The target is a PAS domain-containing protein from Nocardiaceae. Its site spans a helix, the loop that follows and a set of strands rich in acidic side chains, and our binder is an antibody Fv. Every structure and binding effect here is inferred by computation; none has been observed.

The target sequence: MRSDRATTLHDGSGALAFYNSACSNLLGYDSGELALLGSSAVLHPADTEALADATARAYAALDGSADARLRLVHKDGGAVEVDLELSRVQVGDRRYLLVESTPVAPAA

The starting Fv: VH: EVQLQQSGAELVKPGASVKLSCKASGYTSTYDYMHWVKQRPGRGLEWIGRIQPKEDIIKYNEKFKSKATLTVDKPSSTAYMQLSSLTSEDSAVYYCARGLSDENDGLGYWGQGTTLTVSS VL: QAVVTQESALTTSPGETVTLTCRSSTGAVTGNVIVNWVQEKPDHLFTGLIGGTSYRLPGVPARFSGSLIGNKAALTITGAQTEDEAIYFCALSHKRRFVFGGGTKLTVL

Here is the predicted structure of the unmutated complex.
């Protein structure tokens, strides 16, 4: 399956369990840097409630999914507006939150 | 009760664009998605795409990504679909559809359809 | 692309129980796939029957029920009536993206 989208997987505590190279490319970090920073370090601080709301909606939804628009923070400090797709997923006997991020295209 | 009122029939020439509307009334959540569906005789139903009105988050069926543009006017609870570069293959009845609640956002409630005829 | 398959036509009689099915080419219809059932009557009159796989929408007669049976979604009409003659579509969704079945023409004689 193609994975051109920035993708993260979070355990039940919200801790980052996986991310792909598209995340590093989107945010300008080396691959090891994101693992050390954790997912909360790249969320724009004004969007903490937006992420919590989207997470709650994904857990409540019958299909386990939700959408949100919010901002991530690039390594250079700039905001990157993204559309998130959140999904509850089961891997073995563990439940995770899968998050796929797509940059919102800037105005031409 | 959710009700969806669509704009009236359109007769247009090839190459033109058209903008179809769907006004929602009754109780709706700002996270309820509005879906658009195409019906041609003998071809069944095709899902075109959806828009989440609160944040204008849009997803398209790849087949329609270059054909359709979805927008919403939140104050009037009206969704729009613009179809561009019209050909005879775009002649169809187009529906909007919506779910009743956040858990069941889907194709539960339908507009009456808008007939589009593309004729040279 | 997933292909959603329904019976092309079914015939029943008033008072009988009939079950329409809906299958996906990509695998079993599971709890992560949401099923909607819609009814089309002449002229292009679409009415939602079942949302969320098994939730009967308000105003839909109790004879309509939705379920998962094995690897398929099912719409069951218990005690079919002549006004149930219509085309029935299932729509399978994941992440609120939909794929329609081809529709089942139900004839009630």
């Amino acid at each position: 399956m193609r994975s051109d989208r920035a993708t993260t997987l979070h355990d039940g505590s919200g801790a980052l369990a996986f991310y792909n190279s598209a995340c590093s490319n989107l945010l300008g970090y080396d691959s090891g840097e994101l693992a050390l920073l954790g997912s909360s370090a790249v969320l724009h601080p004004a969007d903490t409630e937006a992420l919590a709301d989207a997470t709650a909606r994904a857990y409540a939804a019958l299909d386990g999914s939700a959408d949100a628009r919010l901002r991530l923070v690039h390594k250079d400090g700039g905001a990157v507006e993204v559309d998130l797709e959140l999904s509850r997923v089961q891997v073995g006997d563990r439940r995770y939150l899968l998050v796929e991020s797509t940059p919102v295209a800037p105005a031409a | 009760e959710v009700q969806l009122q669509q704009s009236g029939a359109e007769l247009v020439k090839p190459g033109a664009s058209v903008k179809l509307s769907c006004k929602a009334s009754g109780y709706t959540s700002t996270y309820d998605y509005m879906h658009w569906v195409k019906q041609r005789p003998g071809r069944g139903l095709e899902w075109i795409g959806r828009i989440q009105p609160k944040e204008d988050i849009i997803k398209y069926n790849e087949k329609f990504k270059s054909k359709a543009t979805l927008t919403v006017d939140k104050p009037s609870s009206t969704a729009y679909m613009q179809l561009s570069s019209l050909t005879s293959e775009d002649s169809a009845v187009y529906y909007c559809a919506r779910g009743l609640s956040d858990e069941n956002d889907g194709l539960g409630y339908w507009g009456q359809g808008t007939t589009l005829t593309v004729s040279s | 692309q997933a292909v959603v398959t329904q019976e092309s036509a079914l015939t029943t009689s008033p008072g009988e129980t009939v079950t329409l099915t809906c299958r996906s080419s990509t695998g079993a219809v599971t709890g992560n796939v949401i099923v909607n059932w819609v009814q089309e009557k002449p002229d292009h009159l679409f009415t939602g029957l079942i949302g969320g796989t098994s939730y009967r929408l308000p105003g839909v007669p109790a004879r309509f029920s939705g379920s998962l049976i094995g690897n398929k979604a099912a719409l069951t009409i218990t005690g079919a009536q002549t006004e149930d003659e219509a085309i029935y579509f299932c729509a399978l969704s994941h992440k609120r993206r939909f794929v329609f079945g081809g529709g089942t023409k139900l004839t009630v004689l």

Numbering runs sequentially along each chain. Antibody residues carry VH or VL, and unlabelled residues are the target's. Each variant is compared with the parent sequence, the best design up to that point.

We begin with VH Y31E and VL G52M/Y55D. VH Tyr31 hydrogen-bonds to Asp53 and lies against Arg57, while both VL residues graze Leu62. Computed binding goes down, and no reliable pose emerges. A carboxylate near Asp53 may be repelled, though the VL substitutions could also be responsible.

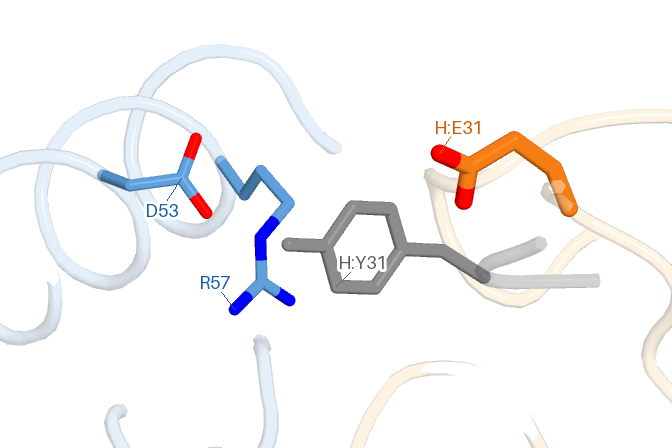
VH Y31E overlaid on the parent pose near Asp53 and Arg57, with the old side chain gray, the new one orange and target residues blue. In every panel, a dashed line is a polar contact in that particular model; the text follows the consensus of the predictions, so the two can differ.

Next comes VH K59R with VL I34V/R96K. VH Lys59 sits near the like charge of Arg5, VL Ile34 rests on Leu62 and Asp63, and VL Arg96 pairs with Asp63 and hydrogen-bonds to Ser65. The predicted gain is large, and this becomes the parent sequence. VH Arg59, still near Arg5, forms a salt bridge with Glu85. Both VL positions keep their partners, VL Lys96 adds a backbone hydrogen bond to Asp63, and VL Asn32 now bonds to Arg88. Arginine's longer reach plausibly helps, but the three substitutions share the credit.

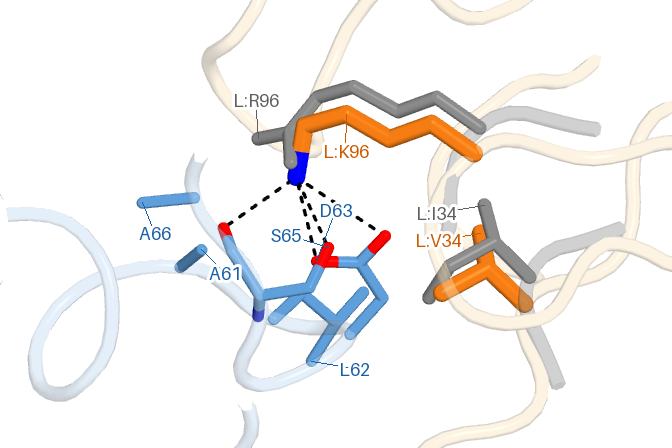
VL I34V/R96K beside Leu62, Asp63 and Ser65.

Now take VH Q52F and VL H94V. VH Gln52 only brushes Asp67, and VL His94 has no lasting contact. This variant is predicted to bind more tightly, so we carry both forward. VH Phe52 packs against Asp67, VL Val94 grazes Asp63, and VH Arg59 gains a bridge to Asp67. Fuller packing around that aspartate may be the benefit.

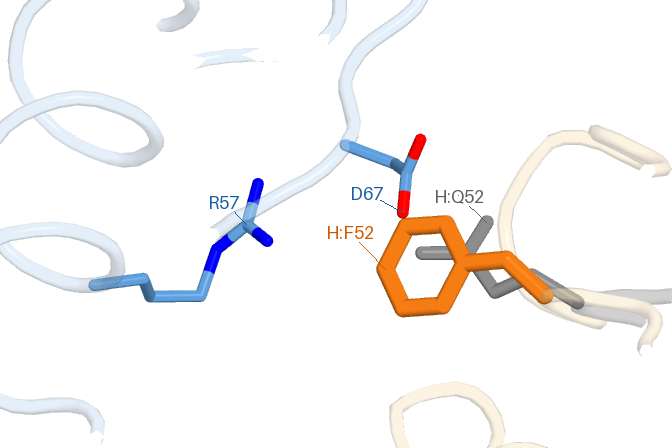
VH Q52F with Arg57 and Asp67.

Consider VH E55Q/R59E and VL G52Y. VH Glu55 lies against Arg69 with a backbone hydrogen bond, VH Arg59 bridges Asp67 and Glu85, and VL Gly52 skims Leu62. The result is far less likely to bind, by the model, which cannot place it with confidence. Putting a negative charge between two carboxylates is the likeliest culprit.

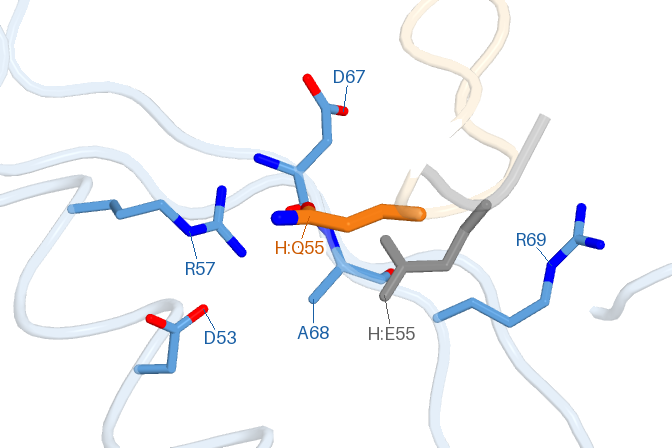
VH E55Q overlaid on the parent pose near Asp67, Ala68 and Arg69.

In VH F52M with VL V34L/V94Y, the outgoing residues touch Asp67, the Leu62–Asp63 pair and, faintly, Asp63, respectively. Computed binding is essentially unchanged, and the parent sequence stays. VH Met52 and VL Leu34 keep the same partners, while VL Tyr94 makes no stable contact. VL Tyr55 settles onto Leu62, and VH Arg59 loses Asp67. These positions seem to allow some variety among hydrophobic side chains.

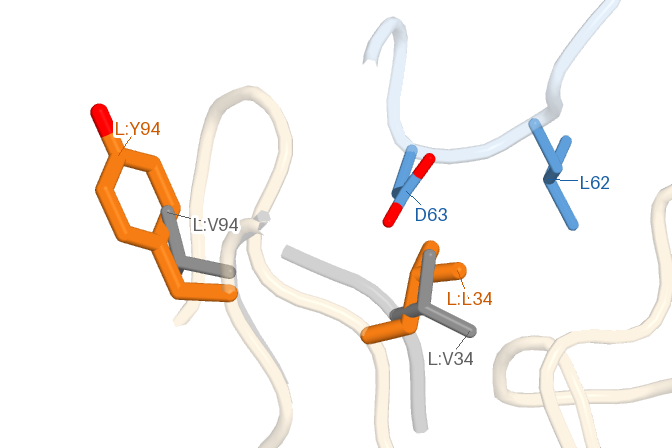
VL V34L/V94Y near Leu62 and Asp63.

We turn to VH Y33I and VL V94I. VH Tyr33 packs on Asp67 and hydrogen-bonds to both its side chain and its backbone; VL Val94 is marginal. Computed binding goes down sharply, leaving no trustworthy pose. Isoleucine cannot replace those hydrogen bonds, and since VL position 94 has just accommodated tyrosine, suspicion falls on the VH substitution.

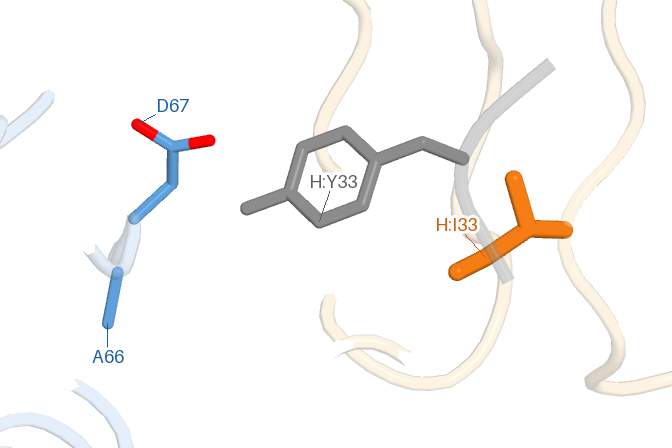
VH Y33I beside Ala66 and Asp67.

Another variant pairs VH Y33R with VL N32A. Here VH Tyr33 is on Asp67 as before, and VL Asn32 touches Asp63 and hydrogen-bonds to Arg88. We get a large predicted loss, again without a dependable pose. A positive charge may be no substitute for the ring and hydroxyl at Asp67, although removing the bonds to Arg88 could matter as much.

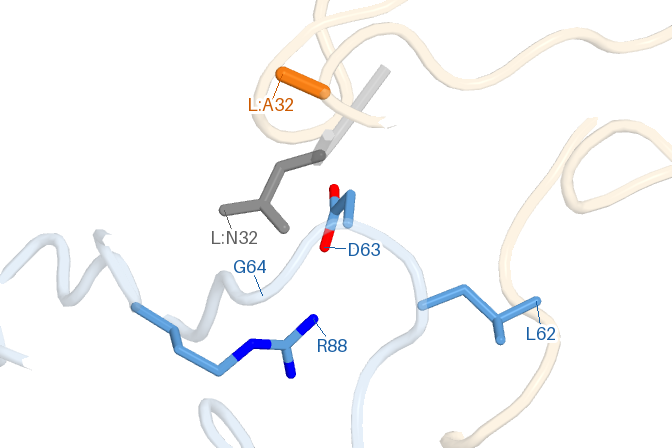
VL N32A overlaid on the parent pose near Asp63 and Arg88.

Then we have VH E55Y/R59K and VL K96R, replacing the residues that hold Arg69, the Asp67–Glu85 pair, and Asp63 with Ser65, respectively. This one is predicted to bind more weakly. VH Tyr55 packs on Ala68 and Arg69 without the backbone bond, and VL Arg96 keeps only its backbone-mediated bonds. VH Lys59 makes neither salt bridge, and VH Arg50 loses its own to Glu85. A thinner network of charge pairs probably explains the drop.

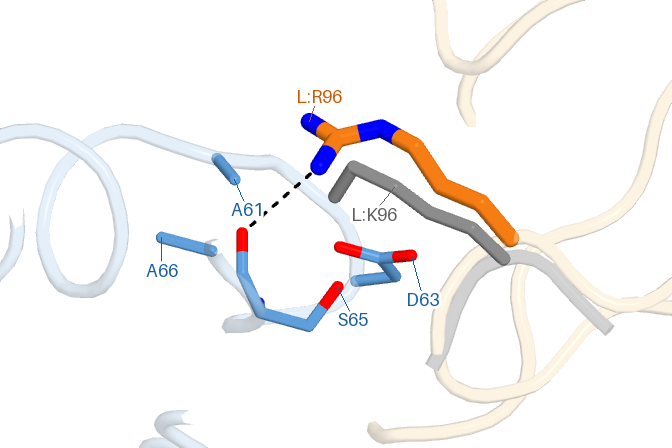
VL K96R with Ala61, Asp63, Ser65 and Ala66.

VH R59K with VL V34I/K96R restores three starting residues, at positions now contacting Asp67, Glu85 and the stretch from Leu62 to Ser65. Computed binding goes down a long way. VL Ile34 packs as valine did, and VL Arg96 bonds to Asp63 and Ser65 without the salt bridge. Once more, VH Lys59 bridges nothing and VH Arg50 lets go of Glu85, suggesting that this glutamate is an important anchor.

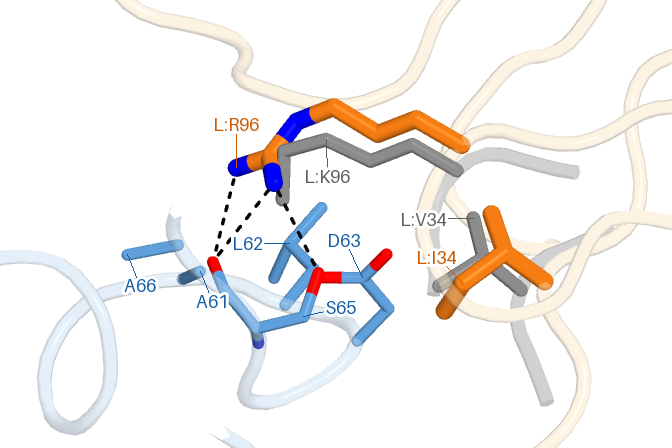
VL V34I/K96R along Leu62, Asp63 and Ser65.

Now for VH R50Y/I57L and VL K95Y. VH Arg50 bridges Asp67 and Glu85, and VH Ile57 lies across Asp67, Ala68, Arg69 and Asp83. VL Lys95 packs on Ser65 and Glu85 and pairs with Glu100. By the model, this variant is much less likely to bind, and its pose is unresolved. Stripping two positive charges from such an acidic face is probably costly.

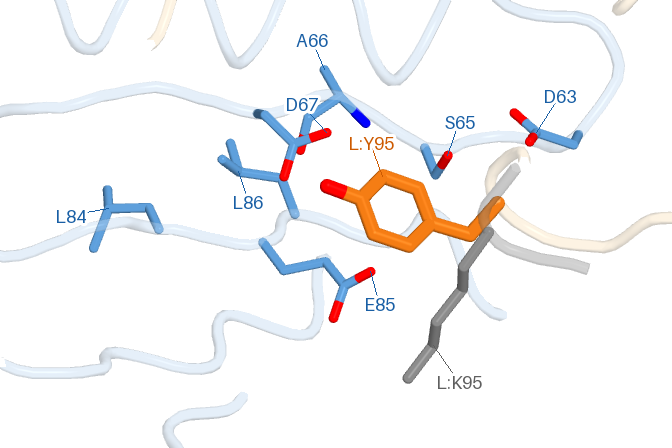
VL K95Y overlaid on the parent pose near Asp63, Ser65 and Glu85.

The next combination is VH D56G/N104D with VL K96R. VH Asp56 scarcely reaches Arg69, VH Asn104 has no regular partner, and VL Lys96 holds Asp63 and Ser65. Computed binding goes up, giving a new parent sequence. VH Gly56 remains peripheral, VH Asp104 packs on Leu62, and VL Arg96 keeps all of lysine's bonds while also packing on Asp63. Some contacts go, including VH Arg59 with Asp67 and VL Val34 with Leu62. The new loop contacts may outweigh these. Notice that VL Arg96 also appeared in two predicted losses, both alongside VH Lys59, so context seems to matter.

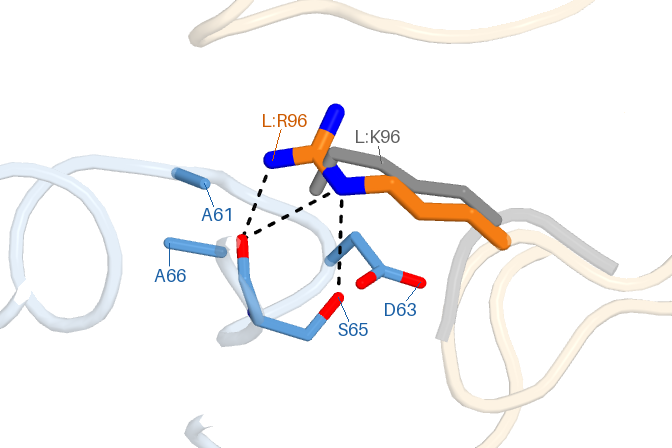
VL K96R among Ala61, Asp63, Ser65 and Ala66.

Take VH Y31F/R59K/E103Y. VH Tyr31 rests on Arg57, VH Arg59 bridges Glu85, and VH Glu103 packs on Ala60 with a backbone-to-backbone bond to Leu62. The predicted loss is large, and no convincing pose is found. Lysine at VH position 59 is again a suspect, but either other substitution may contribute.

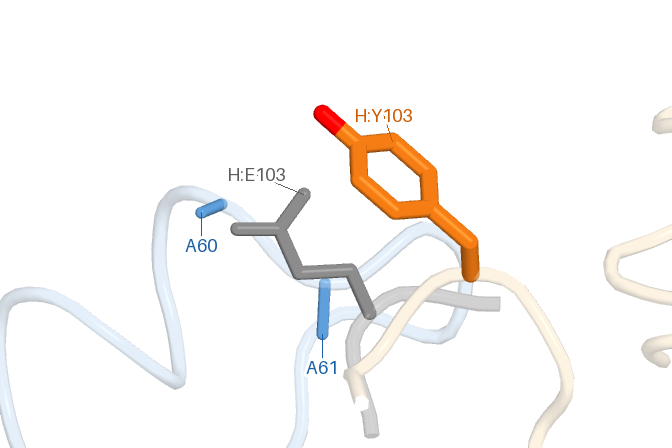
VH E103Y beside Ala60 and Ala61.

In VH F52L/E103Y with VL K95M, the old residues contact Asp67, Ala60 and Leu62, and, for VL Lys95, Asp63, Glu85 and Glu100. The variant is predicted to bind far more weakly. VH Tyr103 preserves glutamate's contacts, but VH Leu52 hardly reaches Asp67, and VL Met95 merely packs on Ser65 and Ser87. Losing the Glu100 salt bridge and the cover over Asp67 would fit this outcome.

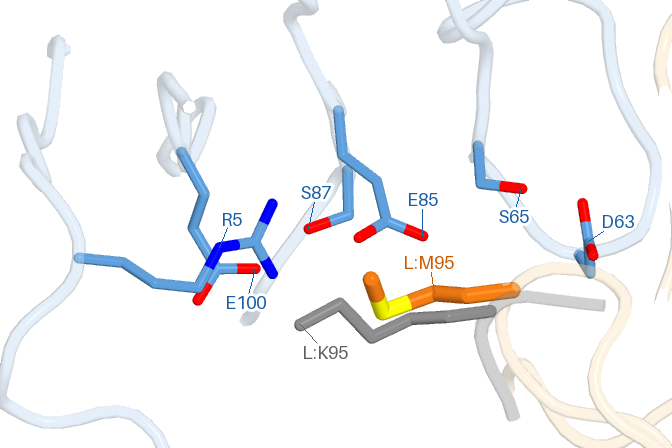
VL K95M with Ser65, Glu85, Ser87 and Glu100.

We move to VH E55L/I57V/E103Y. VH Glu55 and VH Ile57 together cover Asp67 through Arg69 and Asp83, while VH Glu103 meets Ala60 and Leu62. Computed binding goes down steeply. Neither VH Leu55 nor VH Val57 touches Arg69, VH Phe52 leaves Asp67, and VH Asp104 leaves Leu62. VH Tyr103 spreads onto Arg57 and Ala61, and salt bridges appear elsewhere, but these apparently cannot make up for the lost contacts.

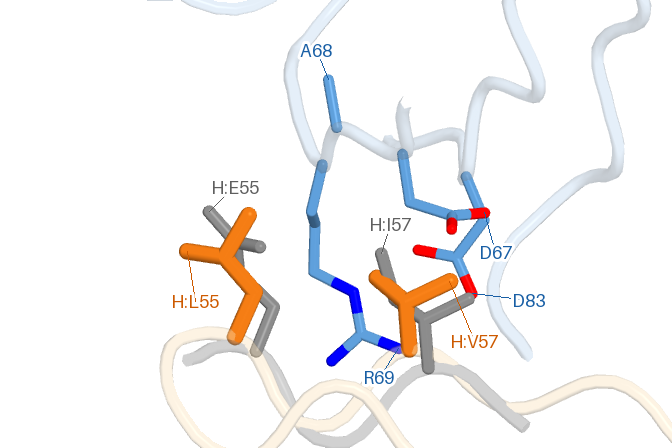
VH E55L/I57V near Asp67, Ala68, Arg69 and Asp83.

VH Y31G/F52Y/R59F replaces the residues on Arg57, Asp67 and Glu85, respectively. It is considerably less likely to bind, by the model. VH Gly31 makes no consistent contact, VH Tyr52 trades Asp67 for a hydrogen bond to Arg57, and VH Phe59 touches Glu85 but cannot pair with its charge. The lost salt bridge and packing are plausible causes.

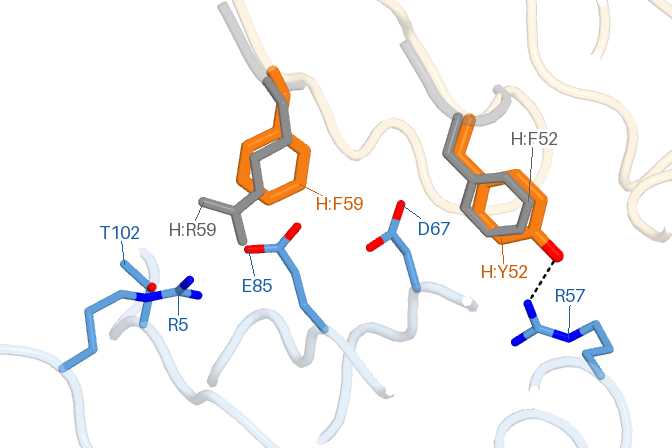
VH F52Y/R59F with Arg57, Asp67 and Glu85.

The best design overall therefore carries VH Q52F/D56G/K59R/N104D and VL I34V/H94V, with VL position 96 back at arginine. It is predicted to bind far more tightly than the starting Fv, with a confidently modelled interface.

Its sequence: VH: EVQLQQSGAELVKPGASVKLSCKASGYTSTYDYMHWVKQRPGRGLEWIGRIFPKEGIIRYNEKFKSKATLTVDKPSSTAYMQLSSLTSEDSAVYYCARGLSDEDDGLGYWGQGTTLTVSS VL: QAVVTQESALTTSPGETVTLTCRSSTGAVTGNVVVNWVQEKPDHLFTGLIGGTSYRLPGVPARFSGSLIGNKAALTITGAQTEDEAIYFCALSVKRRFVFGGGTKLTVL

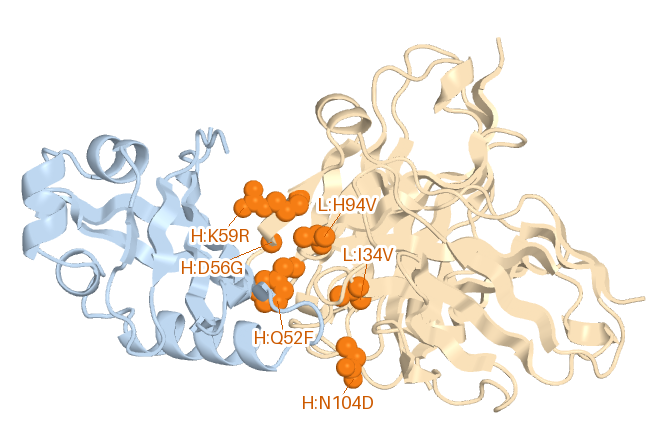
The whole final complex, with the target pale blue, the binder pale orange and side chains that differ from the start as orange spheres.

So what does this target want? Remembering that no substitution was tested alone, the predictions favor positive side chains facing its acidic strands: VH Arg50 at Asp67 and Glu85, VH Arg59 and VL Arg97 at Glu85, and VL Lys95 at Glu100, even with Arg5 close to the last three. Asp67 is best served by the hydrogen bonds of VH Tyr33 and a hydrophobic neighbor, phenylalanine or methionine, at VH position 52. VH Glu55 and VH Ile57 cover Arg69, and VH Tyr31 covers Arg57. At the loop, the predictions favor arginine or lysine at VL position 96 for Asp63 and Ser65, with VH Glu103 and VH Asp104 against Leu62. They argue against removing or reversing those positive charges, shortening VH Arg59 to lysine, replacing VH Tyr33 or giving up Arg69. Tyrosine at VH position 103 also deserves caution, since it appears only in large predicted losses, though its own contacts do not explain them.